The target was a nuclear transport factor 2 family protein from Acidimicrobiales, with this sequence: MDAPNPEVTQAVVDRVLIDSLQRAYADGVTRRSWGDVASLFLPDATVSLDLVTRPSIELDGPDAIVGFIGPAVDDFEFFEFAIVNSYVDLWPGADPTLATSRVFMCELRVPRGSKERSDAFGRYDDTYRKVDGTWRIASRRYRSLARFPDGTIHPFGG

The starting design was a 63-residue minibinder: SNKGWSYEERLGYFLEDVAKAFKRRGRKLRELKEEGNATPEAVEEVLAKLLNVLKILYKIFQQ

Structure prediction before any mutation:
């Protein structure tokens, strides 16, 4: 019986760790635990929010990221973040400290004072870096794909 | 990237975002009062968070 290929073993570990990181984000925003969410980003991480119908919003660093998102989520009495599907690409350029992903996600929401859902569907294009054995989000581009009930649909976000 | 957006459009959205930030904080203060939790510390935290959000929004506008 041959010993496991170390590169294959490390790929499995890294994929599991990045999946866990993505799930930690979904969990943290749903619980509105902004300290937990901030810890998932590198100190120099950036987020670009492309809502299509307005100028993109550029956020630098974990404090700006959660300081912007937190109040926005507070508009909703009900808020759940769901990962619809995630595709992870490990080690671009053969660099074992890098990874990227394409995440289709949605926010299932009910605004405060409303009886109607206000769902947002989007796509994350993320990059990750492994620093001192820990994977964290290095950059994220959010692109809005659809919002309901307003009926606005932007396939592939910009 | 903000390609194709005029200064006036960017200013408009900035002002809308500022207005939302104030509305959110006003609602939070009313909720604290209704819940019997409007301690000086809780009120100060709401105001501190408002100031922080405004700083973030202004930095975004300057981009």
């Amino acid at each position: 019986m041959d010993a496991p290929n170390p590169e294959v073993t490390q790929a499995v570990v890294d994929r599991v760790l990045i999946d866990s990181l993505q799930r930690a984000y979904a969990d943290g925003v749903t619980r509105r635990s902004w300290g937990d969410v901030a810890s998932l980003f590198l100190p120099d991480a950036t987020v670009s929010l492309d809502l299509v119908t307005r100028p993109s919003i550029e956020l630098d660093g974990p404090d700006a990221i959660v300081g912007f998102i937190g109040p926005a989520v507070d508009d909703f009495e009900f808020f759940e973040f769901a990962i619809v599907n995630s595709y992870v690409d490990l080690w671009p350029g053969a660099d074992p400290t890098l990874a990227t992903s394409r995440v289709f996600m949605c926010e299932l929401r009910v605004p405060r004072g409303s009886k109607e859902r206000s769902d947002a569907f989007g796509r994350y294009d993320d990059t990750y870096r492994k620093v001192d054995g820990t994977w964290r989000i290095a950059s994220r581009r959010y692109r809005s794909l659809a919002r309901f009930p307003d009926g606005t649909i932007h396939p592939f976000g910009g | 990237s903000n390609k194709g957006w005029s200064y006036e459009e960017r200013l408009g959205y900035f002002l809308e975002d500022v207005a939302k930030a104030f509305k959110r904080r006003g609602r939070k203060l009313r909720e604290l009062k209704e819940e019997g939790n409007a301690t000086p510390e809780a009120v100060e935290e709401v105001l501190a968070k408002l100031l922080n959000v405004l700083k973030i929004l202004y930095k975004i506008f300057q981009q």

The site on the target comprised a loop from V52 to S56, a strand from I57 to L59, a helical surface from D63 to D75, and the loop residue R112. All structures and changes in binding described here were computed, not measured. Each design was made by editing the template, the best binder so far, and was compared with it.

The first design carried I56W, in the binder's second helix, where isoleucine had rested against target A64 and G67. The predicted verdict on binding was unfavorable. The variant could not be placed on the target with confidence. An indole ring may have been too bulky so close to the target helix.

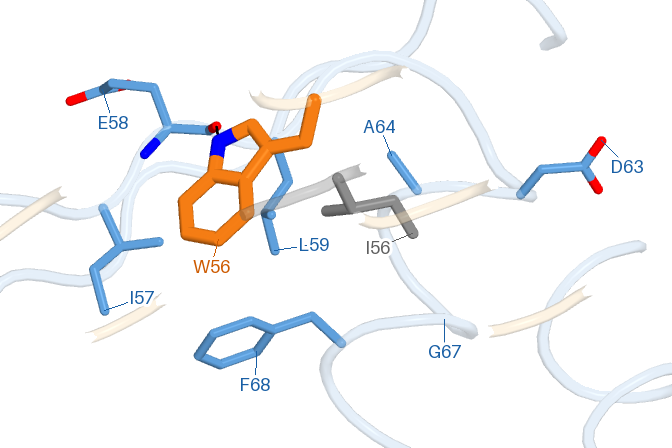
The I56W edit near target A64, G67 and F68, with the old side chain gray, the new one orange and target residues blue. Only one of the repeated predictions is pictured each time, with dashes for its possible hydrogen bonds; the text follows the consensus of the predictions, so the two can differ.

W5M replaced a tryptophan in the binder's opening loop that lay against target T53, R54 and P55. This variant was expected to bind less strongly than the template. No reliable binding arrangement emerged, perhaps because a flexible methionine could not cover the target loop as a broad ring did.

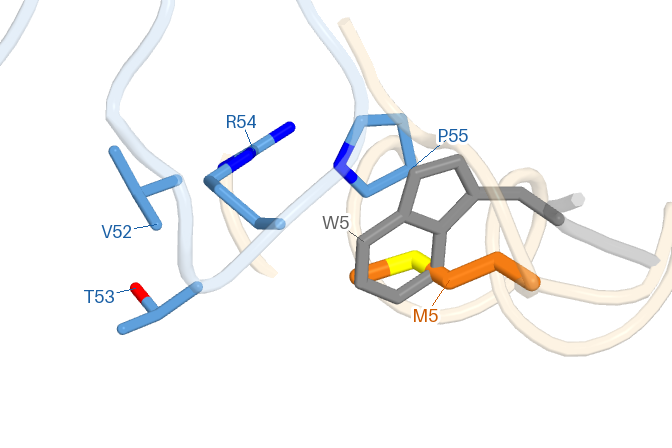
W5M, laid onto the earlier design's pose, beside target V52, T53, R54 and P55.

S1V, D17N and R24Q came together. The backbone of binder S1 had hydrogen-bonded to target S56. In the binder's first helix, D17 had paired with target R54, while R24 had paired with target D75 and met P71 through packing and a hydrogen bond to its backbone. The model indicated a weaker interface. The binder's position became uncertain. Lost salt bridges were a plausible cause, though no single edit could be blamed.

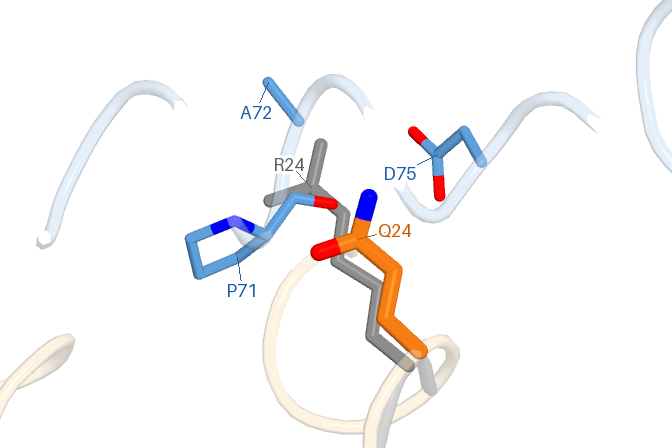
R24Q, laid onto the earlier design's pose, near target P71, A72 and D75.

Another design combined Y13F, A38T and V53E. Binder Y13, in the first helix, had lain against target R54 and P55 and hydrogen-bonded to the backbone of T53. The binder's loop residue A38 had no lasting contact, and its second-helix V53 touched target P71. Binding was predicted to strengthen greatly, and all three edits entered the template. F13 kept the packing without the hydrogen bond, T38 stayed off the interface, and E53 still touched target P71. Binder I56 exchanged target A64 for F68. These contacts neither explained so large a gain nor singled out an edit.

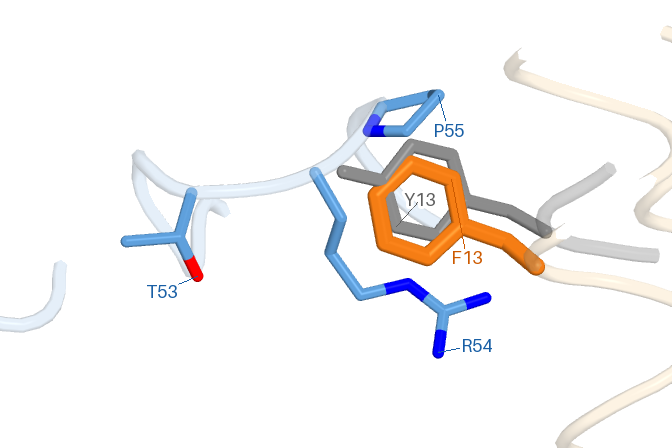
Y13F beside target T53, R54 and P55.

E53M then replaced the binder glutamate resting on target P71. The computed verdict was strongly unfavorable. No dependable complex was obtained, so the cause remained unclear, but a more hydrophobic side chain was apparently not enough to suit this position.

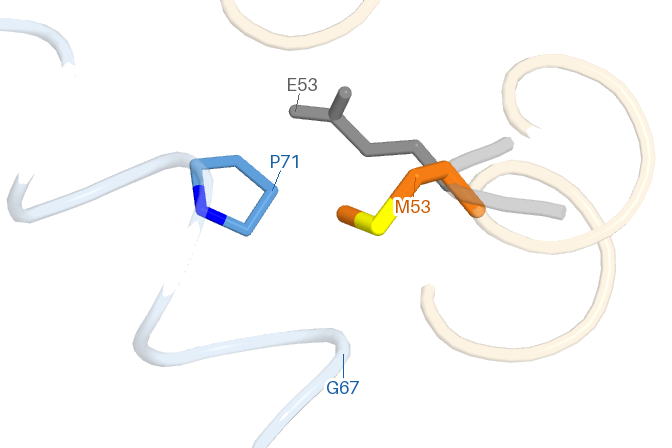
E53M near target G67 and P71.

K28H changed a first-helix lysine that had no persistent partner on the target. The variant was predicted to bind more strongly, and it became the template. H28 had no such partner either, but binder R24 gained packing against target D74, while binder L57 left target F68. Any benefit was probably indirect.

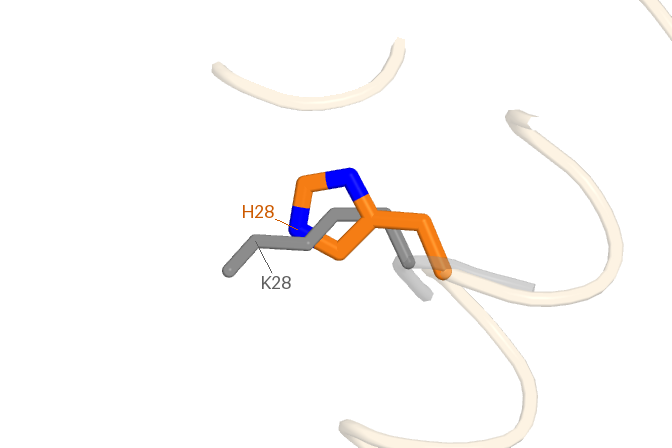
K28H, with no target residue close enough to be drawn.

D17Q put a longer, neutral side chain in place of the aspartate paired with target R54. In the model, the interface weakened greatly. Q17 only grazed target F68, and binder E16 took over the salt bridge. Binder W5 and F13 shifted, losing target T53 and P55 respectively while gaining other contacts. The original charge pair may have kept these rings aligned with the target loop.

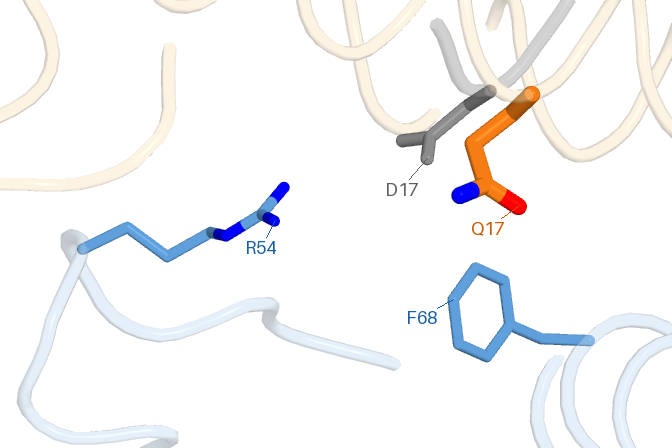
D17Q with target R54 and F68.

K49R exchanged one positive side chain for another at a second-helix position without stable target contact. Binding was predicted to stay about the same, and the edit was not kept. Arginine also stayed off the interface, consistent with a conservative change outside the site.

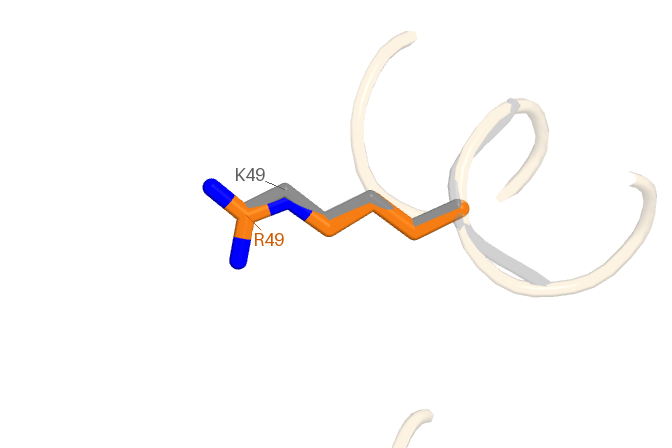
K49R, with no target residue near enough to show.

R25F placed an aromatic ring in the first helix, where arginine formed a salt bridge with target D74. The predicted verdict was favorable, and the edit was carried forward. F25 made no lasting target contact, but binder H28 now hydrogen-bonded to D74, and binder R24 ceased to pack against that aspartate. Removing the arginine may have freed D74 for a better-placed partner.

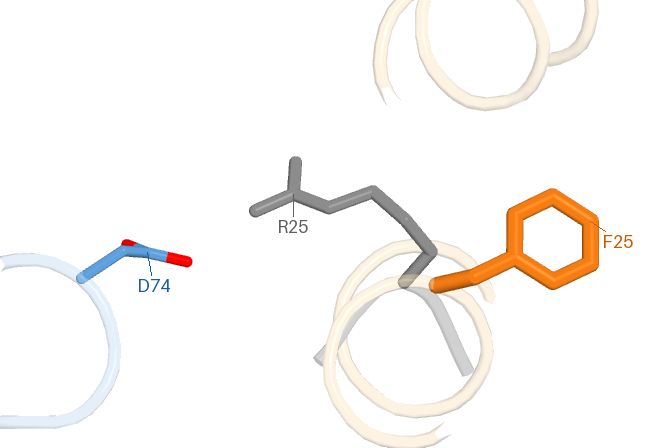
R25F near target D74.

R24L replaced the arginine that paired with target D75, lay against P71 and hydrogen-bonded to its backbone. The variant was expected to bind far less strongly than the template. Leucine touched target P71 and D74 but made neither polar interaction. Packing alone seemed a poor match for this acidic end of the target helix.

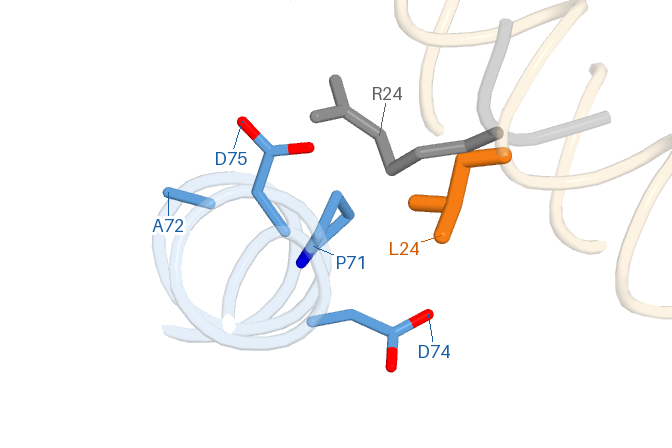
R24L among target P71, A72, D74 and D75.

I56F introduced a ring where the binder's isoleucine sat against target G67 and F68. The model showed a much weaker interface. Phenylalanine kept target G67 and reached D63 and A64, but lost F68. Together with the earlier tryptophan, this suggested that a compact side chain fitted here better than an aromatic one.

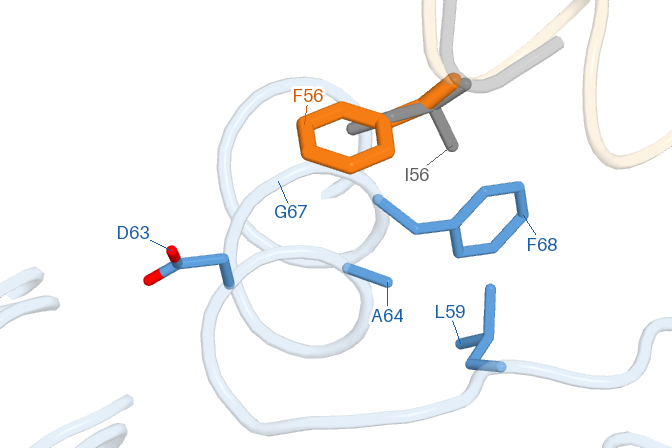
I56F near target D63, A64, G67 and F68.

F13L, R24Q and I56Y jointly changed the binder residues that met target R54 and P55, P71 and D75, and G67 and F68, respectively. Binding was predicted to fall sharply. L13 retained only target R54. Q24 hydrogen-bonded to target D75 and the P71 backbone, while the salt bridge passed to binder K20. Y56 moved onto target D63 and A64. Each edit gave up an interaction, so any of them could have contributed.

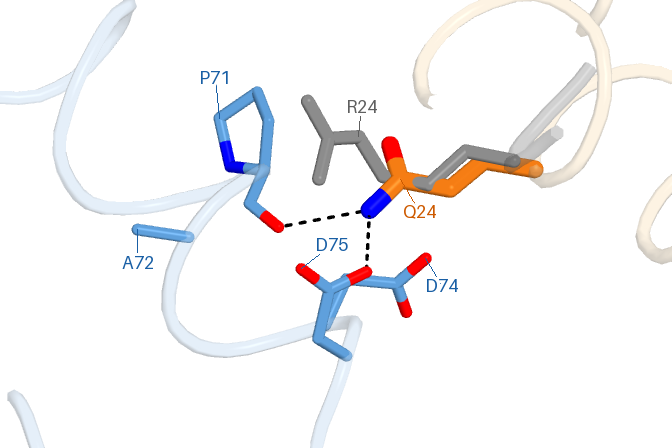
R24Q with target P71, A72, D74 and D75.

W5M was made again on the updated template, whose tryptophan still covered target T53, R54 and P55. The computed verdict was unfavorable. Methionine touched only P55, supporting the inference that the breadth of the ring mattered.

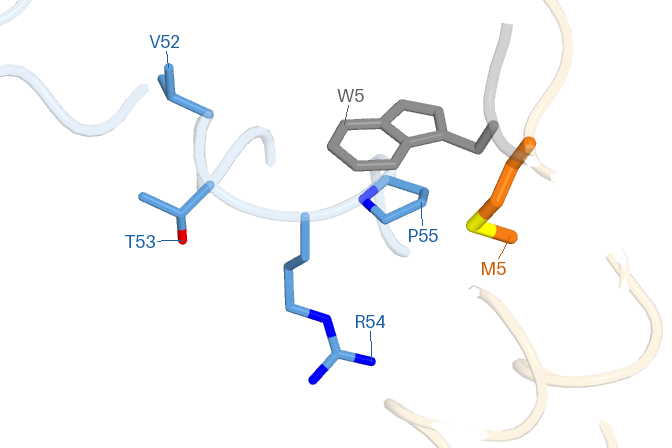
W5M alongside target V52, T53, R54 and P55.

E31L removed a charge from a first-helix position with no regular target contact. The variant was expected to bind about as strongly as the template, which was retained. Leucine found no partner either, probably explaining the lack of effect.

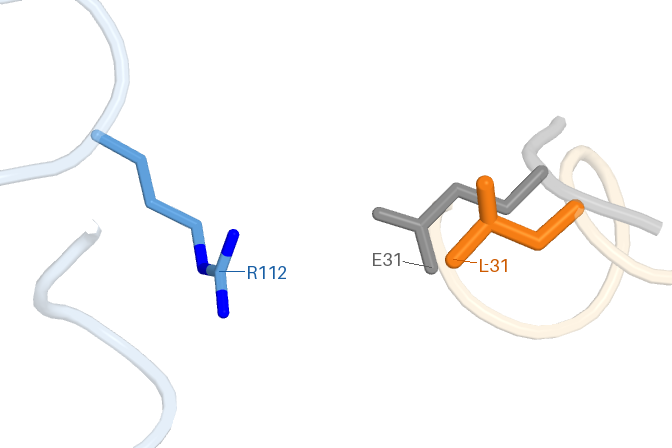
E31L near target R112.

R27Q altered a first-helix arginine that now formed a salt bridge with target D74 and hydrogen-bonded to its backbone, while lying against the like-charged target R112. The modelled interface weakened. Glutamine lost D74 and merely brushed R112. The attraction to D74 had apparently outweighed any repulsion between the arginines.

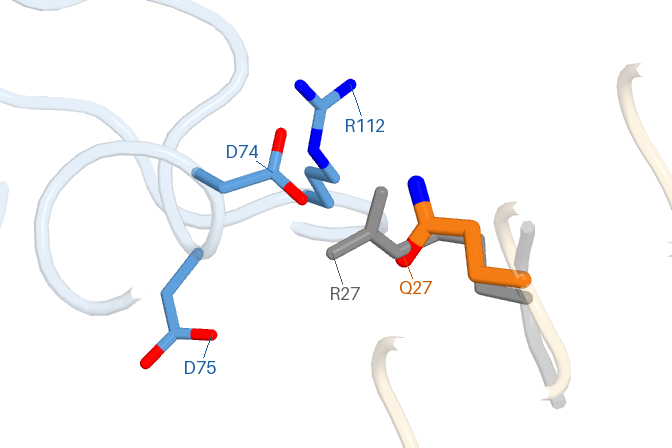
R27Q with target D74, D75 and R112.

D17G removed the binder side chain paired with target R54 altogether. It was predicted to weaken binding. Glycine made no steady contact, and binder W5 and F13 again shifted, the former leaving target T53 and R54 and the latter P55. New contacts with target P55, S56 and I57 did not appear to compensate. As with glutamine, losing the charge pair seemed to unsettle the neighboring rings.

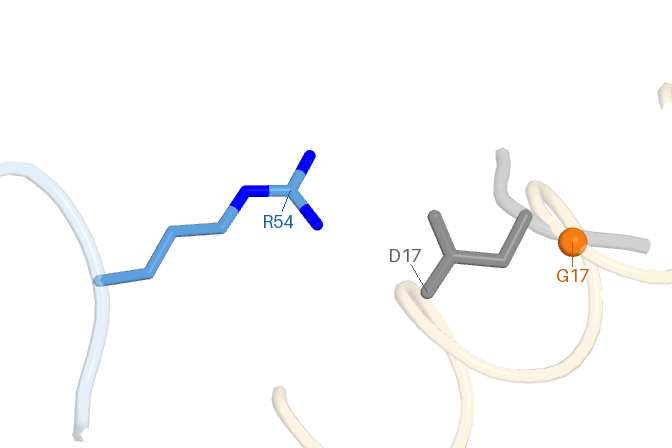
D17G beside target R54.

The best design overall carried Y13F, R25F, K28H, A38T and V53E. It had a confidently modelled interface and was predicted to bind far better than the starting design. Its sequence was: SNKGWSYEERLGFFLEDVAKAFKRFGRHLRELKEEGNTTPEAVEEVLAKLLNELKILYKIFQQ

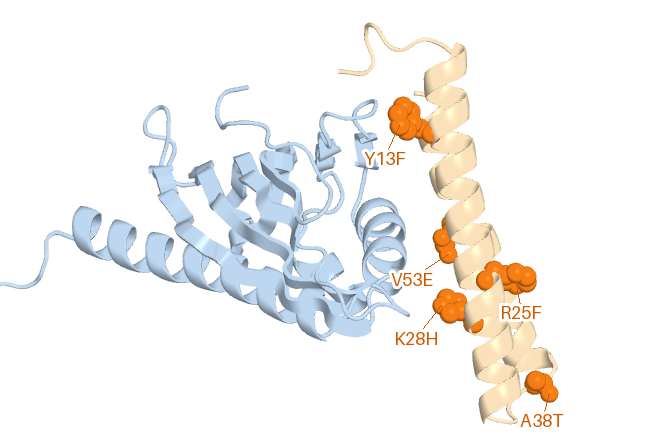
The final complex, with the target pale blue, the binder pale orange and side chains that differ from the start as orange spheres.

Against the target loop, the predictions favored aromatic rings at binder positions 5 and 13, with an aspartate at 17 to pair with target R54. At the acidic end of the target helix, they favored binder arginines at 24 and 27 for target D75 and D74, supported by a histidine at 28 and by phenylalanine rather than arginine at 25. Compact binder I56 suited target G67 and F68. Beside target P71, binder E53 was preferred to methionine, although its advantage over valine was never isolated. Binder I60 on target I57, L59 and F68, binder Q63 on target E58, and the binder S1 backbone on target S56 completed the interface without being tested individually. The changes to avoid, according to the predictions, were aromatic bulk at binder position 56, methionine at 5 or 53, and loss of charge at 17, 24 or 27.